# Side-chain changes in a minibinder against phosphoserine phosphatase

The target is phosphoserine phosphatase from Clostridium sp. BL8.

Target sequence: MKCIVITVGPKQVAKVVCDIWGFDDYYGSDYEVVHEEFTGTIVNYIGAEEKIQCLKDYCEKNVINPEECVAVGDGSTDIPMFRYCGKSIAINSSSKVRENAMYAVDTEDLRDILKYIT

Starting binder sequence: MPIRAVVFSIDNFVYRNVPPELREKLRNLEKSPVSKVEEIFREPRDYLHEKVFGEILKELKGKENINV

Predicted starting complex, target first:
Amino acid sequence: MKCIVITVGPKQVAKVVCDIWGFDDYYGSDYEVVHEEFTGTIVNYIGAEEKIQCLKDYCEKNVINPEECVAVGDGSTDIPMFRYCGKSIAINSSSKVRENAMYAVDTEDLRDILKYIT
Amino acid sequence: MPIRAVVFSIDNFVYRNVPPELREKLRNLEKSPVSKVEEIFREPRDYLHEKVFGEILKELKGKENINV
Repeated sequence: MKCIVITVGPKQVAKVVCDIWGFDDYYGSDYEVVHEEFTGTIVNYIGAEEKIQCLKDYCEKNVINPEECVAVGDGSTDIPMFRYCGKSIAINSSSKVRENAMYAVDTEDLRDILKYIT
Repeated sequence: MPIRAVVFSIDNFVYRNVPPELREKLRNLEKSPVSKVEEIFREPRDYLHEKVFGEILKELKGKENINV
């Protein structure tokens, strides 16, 4: 199965994490860069609505149905993806966030999620 | 339904291994060289993230393509 990472942080950070940790694809916010420095301005922010749109675009490109997806997240910006995907796992999250996920896991070892995916 | 994709929105896991002083610098990126910010996330700071995520992604991605 495919594994992708989506972050609110700079897309450059998402790419580094993707390359080093072995994700198949990545999405991150567009931070303005001038002369190889960040200016501090965010050109395109990846919040809740943008995260779900990134996921929809990925699924369309790869011909994947929402019911074939698992969303793993820890914040309120992840709730739209939790509701879109066939499975969802809230990790170390508030009661508000976890009530919107199919599974909730409190752990320091993310391998604990594998039993809900495999 | 077979699972075909897993999306990780894992900002807290990405940033938890960054020392607090460097996390403070990440709160305002103005005039920060892109390469310096990238290097913060390339350096191994906690063996657990390399081991834990490497094992998870190997398990999930390997399940589709493993032939015995």

All structures and binding effects described here are computed predictions, and none has been measured.

1. The first mutant is M1Q/N12K/E30P. In the starting binder, Met1 lies against target Glu67 and Glu68, Asn12 hydrogen-bonds to target Asp74, and Glu30 touches target Thr39. The result is a predicted gain, so this mutant becomes the incumbent, the design on which further changes are made and judged. Gln1 makes little contact, Lys12 forms backbone-mediated hydrogen bonds with target Asp74, and Pro30 meets target Tyr31 while bonding to the backbone of Gly40. A stiffer loop or better charge matching may help, but the changes' contributions cannot be separated.

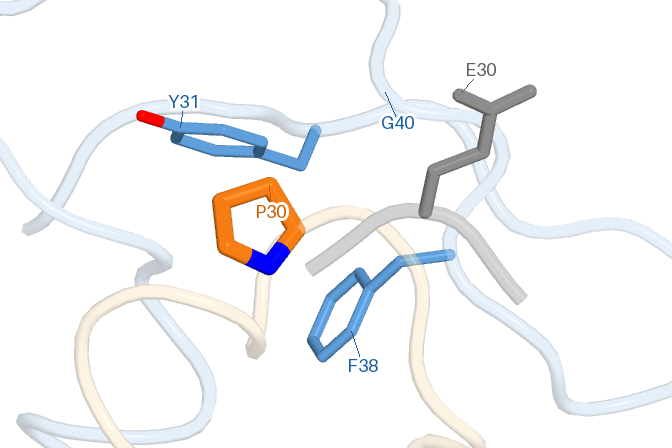
E30P near target Tyr31, Phe38 and Gly40, with the old binder laid onto the new pose (old side chain gray, new orange, target residues blue). These views use one predicted model apiece and draw its polar contacts as dashes; the text goes by what most predictions agree on, which may be fewer bonds.

2. K31R alters a loop lysine resting on target Gly40. Predicted binding is essentially unchanged, and the incumbent stays. Arg31 only grazes target Phe38, suggesting that either long, positive side chain serves here.

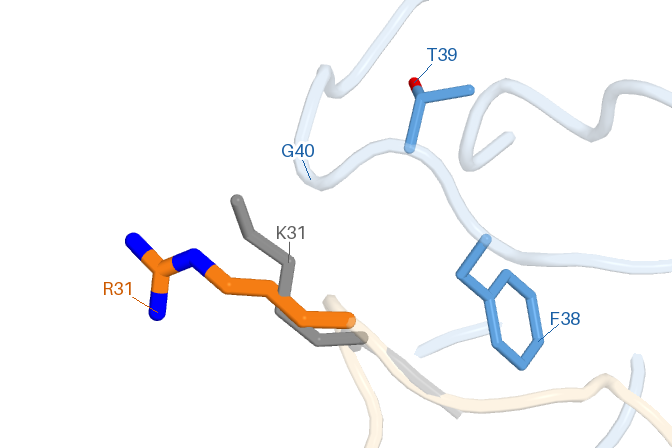
K31R beside target Phe38, Thr39 and Gly40.

3. K31R/R42K/I56P repeats that change and adds two in helices, where Arg42 touches target Ile20 and Ile56 sits among target Leu110, Ile113 and Leu114. A large predicted loss follows. The binder shifts, Arg31 bonds to the backbone of target Glu36, and neither Lys42 nor Pro56 keeps a stable contact. Proline, which disrupts helices, is the likeliest cause, though it is not tested alone.

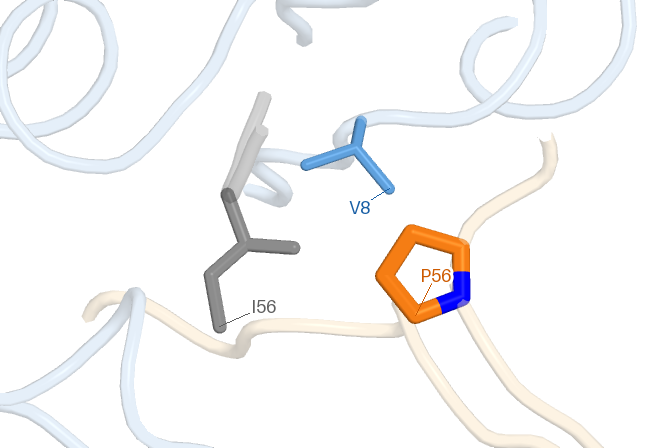
I56P near target Val8, with the old binder laid onto the new pose.

4. V37P replaces a valine of the third helix that nestles against target Gln12, Val13, Val16 and Phe38. The predicted loss is large. Pro37 leaves this patch and the binder shifts, probably because proline both removes the branched side chain and distorts the helix.

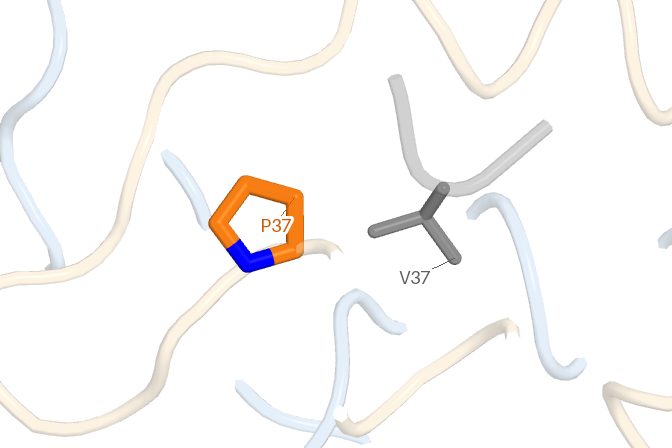
V37P, with the old binder laid onto the new pose.

5. E50S shortens a loop glutamate that forms a salt bridge with target Arg111. It gives a predicted loss. Ser50 merely brushes target Trp21, and the missing charge pair is the likely reason.

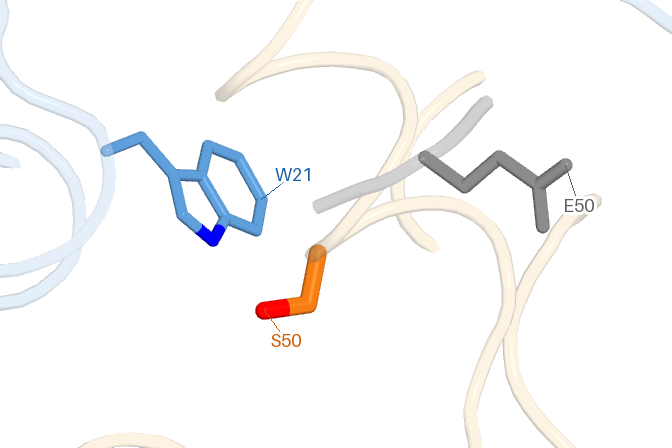
E50S near target Trp21, with the old binder laid onto the new pose.

6. In R23Q/R45K/I56P, Arg23 has no lasting partner, Arg45 lies on target Ile20 and Trp21, and Ile56 contacts target Leu110, Ile113 and Leu114. The mutant suffers a large predicted loss. No reliable binding arrangement emerges, so its contacts cannot be read, but proline in the fourth helix is again the suspect.

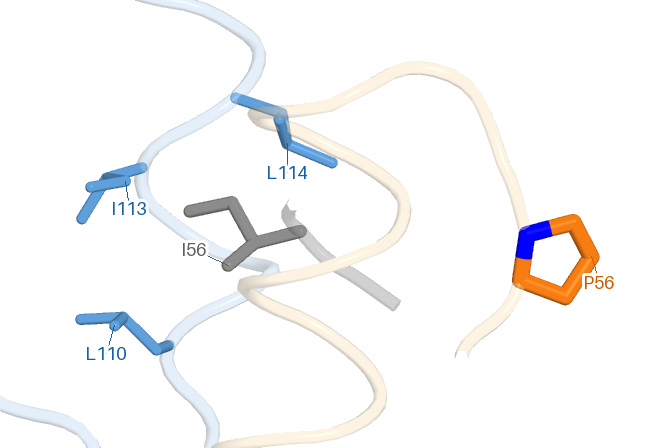
I56P laid onto the incumbent's pose, with target Leu110, Ile113 and Leu114.

7. V7I/D11K/K61W alters Val7, a strand residue among target Ile4, Ile6, Leu55, Ala71 and Met81; Asp11, which hydrogen-bonds to target Thr7 and Val8; and Lys61, which pairs with target Asp24. The outcome is a large predicted loss. Ile7 keeps the strand pairing and exchanges target Ala71 for Cys69, Lys11 loses the hydrogen bonds, and Trp61 trades the salt bridge for contact with target Met1 and Cys3. The forfeited polar interactions plausibly contribute.

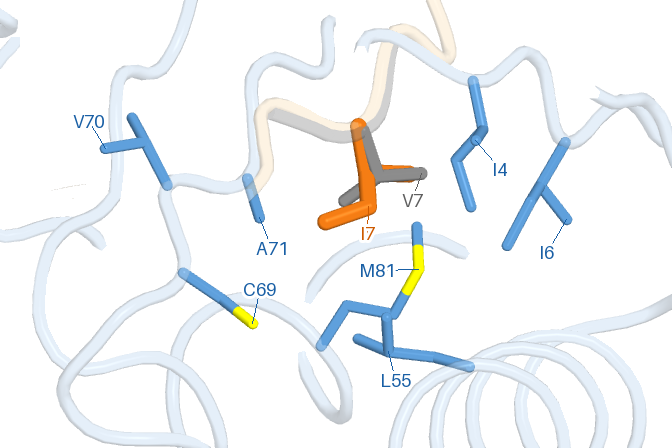
V7I among target Ile4, Ile6, Leu55, Cys69, Ala71 and Met81.

8. In R4T/R45F/E64R, Arg4 forms a salt bridge with target Glu68 and reaches Val63 and Ile64, Arg45 covers target Ile20 and Trp21, and Glu64 hydrogen-bonds to the backbone of target Met1. A predicted loss results. Thr4 keeps the backbone bonds and hydrogen-bonds to target Glu68 without the charge pair, Phe45 meets target Val13, Val17 and Trp21, and Arg64 disengages. The new aromatic packing apparently cannot offset what is removed.

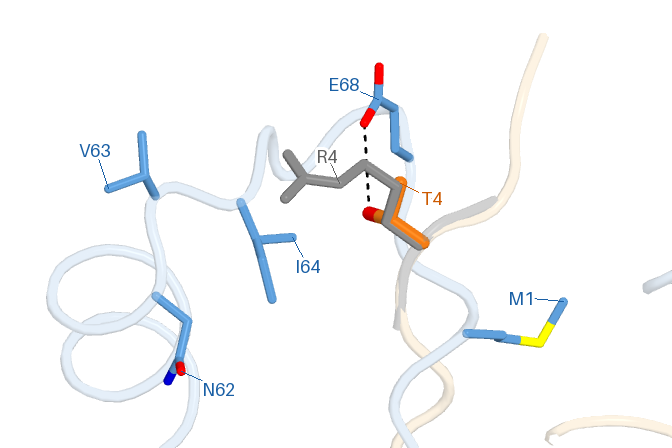
R4T near target Met1, Asn62, Val63, Ile64 and Glu68.

9. V6A/R42Q/V52A changes Val6, whose side chain meets target Met1, Val70 and Ile117; Arg42, on target Ile20; and Val52, which grazes target Leu110. Together they bring a large predicted loss. Ala6 retains the backbone bonds but loses the packing, Gln42 detaches, and Ala52 stays marginal. A cavity beside the strand is a plausible cause, though it is not isolated.

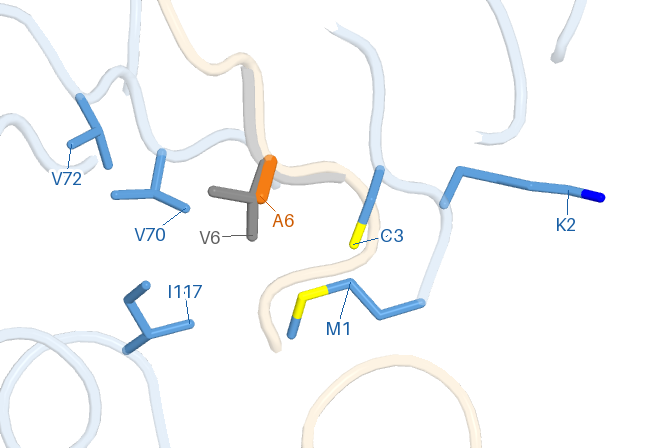
V6A among target Met1, Cys3, Val70, Val72 and Ile117.

10. K51D reverses the charge of a binder loop lysine that lies against target Asp109 and shares a backbone hydrogen bond with Leu110. This alone produces a large predicted loss. Asp51 holds neither contact, as repulsion from target Asp109 would explain.

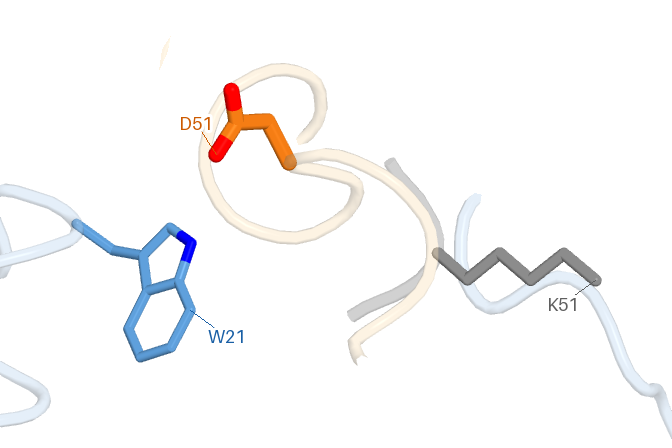
K51D near target Trp21, with the old binder laid onto the new pose.

11. F13I removes a ring in the first helix that spans target Ile91 and Thr107 through Leu110. The effect is a predicted loss. Ile13 touches only target Asp74 and Ile91, so it seems too short to cover this surface.

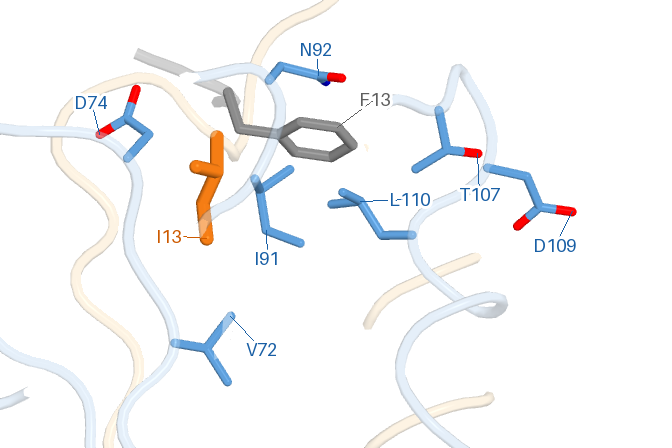
F13I near target Asp74, Ile91, Thr107, Asp109 and Leu110.

12. F41L replaces a ring in the third helix that rests on target Val13 and Val17. It registers a predicted loss. Leu41 keeps target Val13 but meets Val16 in place of Val17, hinting that reach and shape matter beyond hydrophobicity.

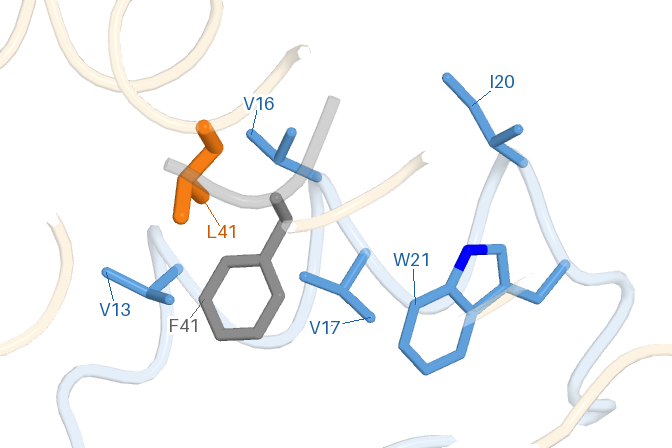
F41L facing target Val13, Val16, Val17, Ile20 and Trp21.

13. V6L enlarges the strand valine that touches target Met1, Val70 and Ile117. The prediction is about level, and the change is not retained. Leu6 preserves the same packing and backbone bonds, so the site appears to accept extra bulk without rewarding it.

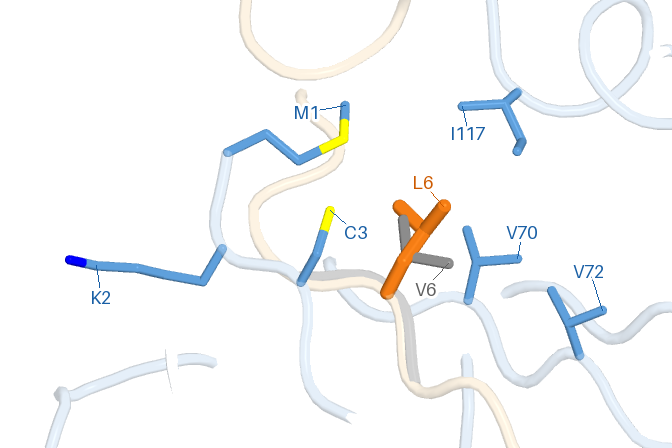
V6L among target Met1, Cys3, Val70, Val72 and Ile117.

14. K51I puts a hydrophobic residue in place of the binder lysine that contacts target Asp109 and Leu110. There is a predicted loss. Ile51 makes no lasting contact. Since aspartate costs more, the position seems to favor positive over neutral, and neutral over negative.

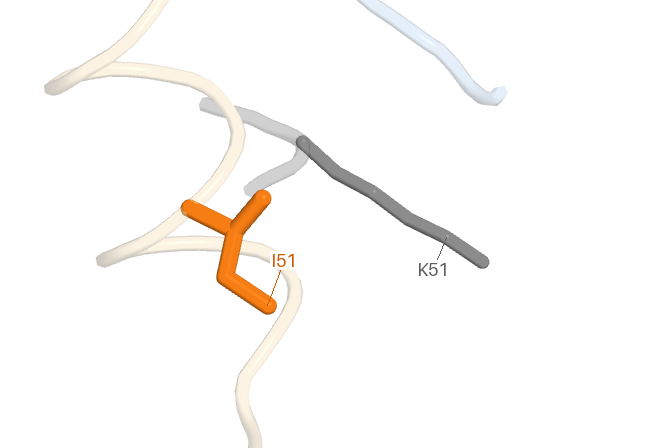
K51I, with the old binder laid onto the new pose.

15. L48I/I56F/E64Q alters Leu48, on target Trp21; Ile56, on target Leu110, Ile113 and Leu114; and Glu64, bonded to target Met1. The combination shows a large predicted loss. Ile48 loses its contact, while Gln64 keeps its bond and Phe56 keeps its partners and adds target Arg111. The ring may crowd the site, but the contacts do not explain so large an effect.

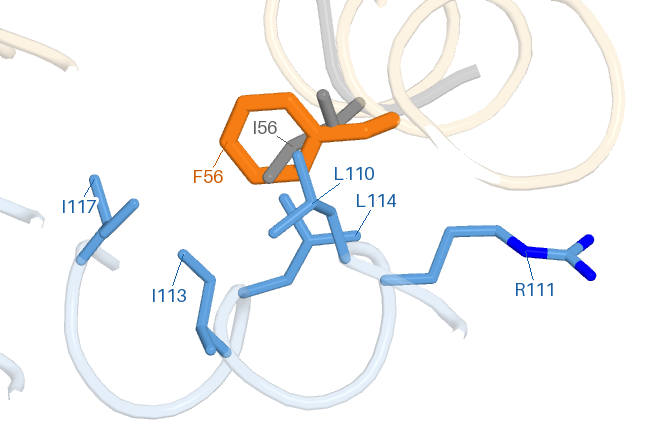
I56F beside target Leu110, Arg111, Ile113, Leu114 and Ile117.

16. In P2H/E38L/I56V, Pro2 brushes target Glu68, Glu38 touches target Val16, and Ile56 occupies the same hydrophobic patch. The mutant returns a predicted loss. His2 remains peripheral and Leu38 adds target Gln12 and Val13, but Val56 meets target Leu110 and Arg111 without reaching Ile113 or Leu114. Underfilling this patch may outweigh the added packing.

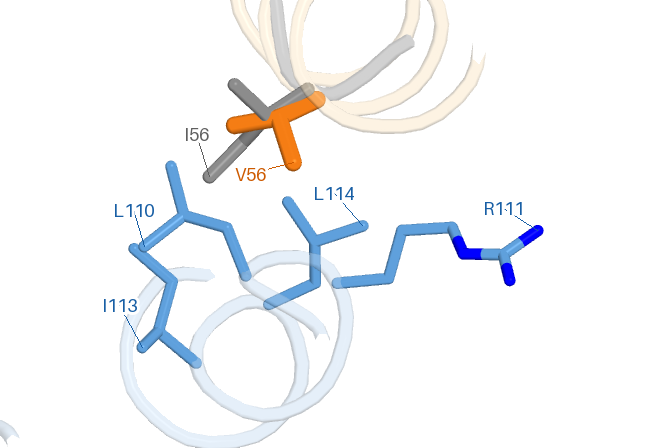
I56V beside target Leu110, Arg111, Ile113 and Leu114.

17. I66V trims a residue near the binder's C terminus that has no stable contact with the target. It yields a predicted gain and becomes the incumbent. Val66 is equally detached, and binder Glu38 no longer touches target Val16, so the contacts offer no explanation.

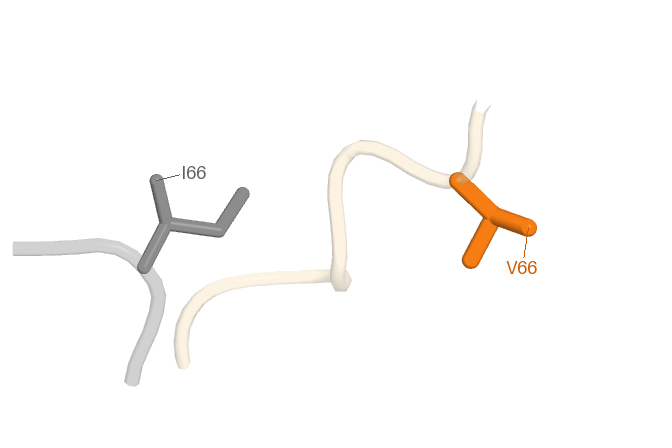
I66V, with the old binder laid onto the new pose.

18. S9L/P30D/E50L changes Ser9, which hydrogen-bonds from the strand to target Lys51 and Asp78; Pro30, at target Tyr31 and Gly40; and Glu50, paired with target Arg111. Against the new incumbent, the predicted loss is large. Leu9 presses on target Ile6, Asp78 and Met81 without the side-chain hydrogen bonds, Asp30 moves to target Thr39, and Leu50 turns to target Trp21. Hydrophobic contact probably substitutes poorly for these polar pairings.

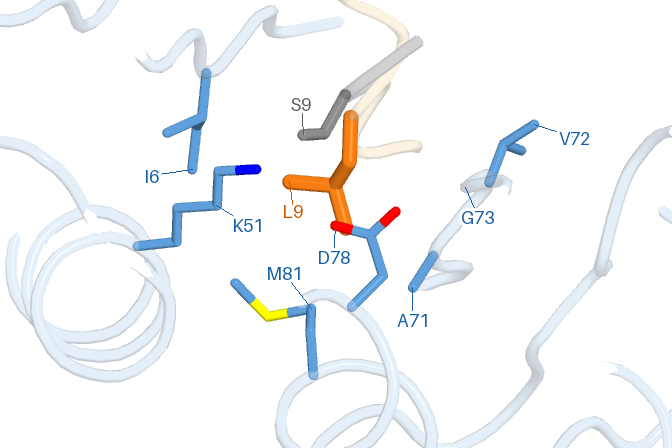
S9L among target Ile6, Lys51, Val72, Asp78 and Met81.

The best design overall is M1Q/N12K/E30P/I66V, which combines the changes of mutants 1 and 17 for a large predicted gain over the start.

Final binder sequence: QPIRAVVFSIDKFVYRNVPPELREKLRNLPKSPVSKVEEIFREPRDYLHEKVFGEILKELKGKENVNV

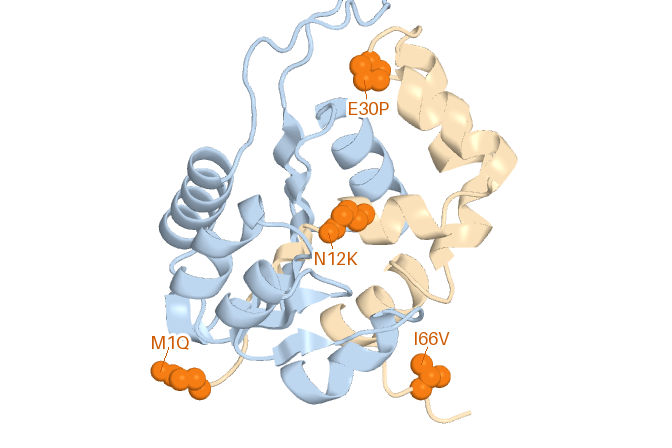
The final complex, with the target pale blue, the binder pale orange and the side chains that differ from the start as orange spheres.

The predictions favor a binder whose residues 4 to 9 pair, backbone to backbone, with the target strands around Ile4 and Val70. That segment is best served by valine or leucine at position 6 and, judging from combined changes, by Arg4, Val7 and a small hydrogen-bonding Ser9.

On the binder's helices, the predictions prefer aromatic rings at 13, against target Ile91 and Leu110, and at 41, against target Val13. They also favor keeping Val37 beside target Phe38, and Ile56 against target Leu110, Ile113 and Leu114, although position 56 is never changed alone. In the loop before the fourth helix, they call for an acid at 50 facing target Arg111 and a base at 51 facing target Asp109. Binder Asp11, Lys12, Pro30 and Lys61 have support only from combined changes, and the benefit of Val66 is unexplained.

The changes to avoid, on these predictions, are prolines within the contacting helices, smaller side chains at the hydrophobic anchors, and removal or reversal of paired charges.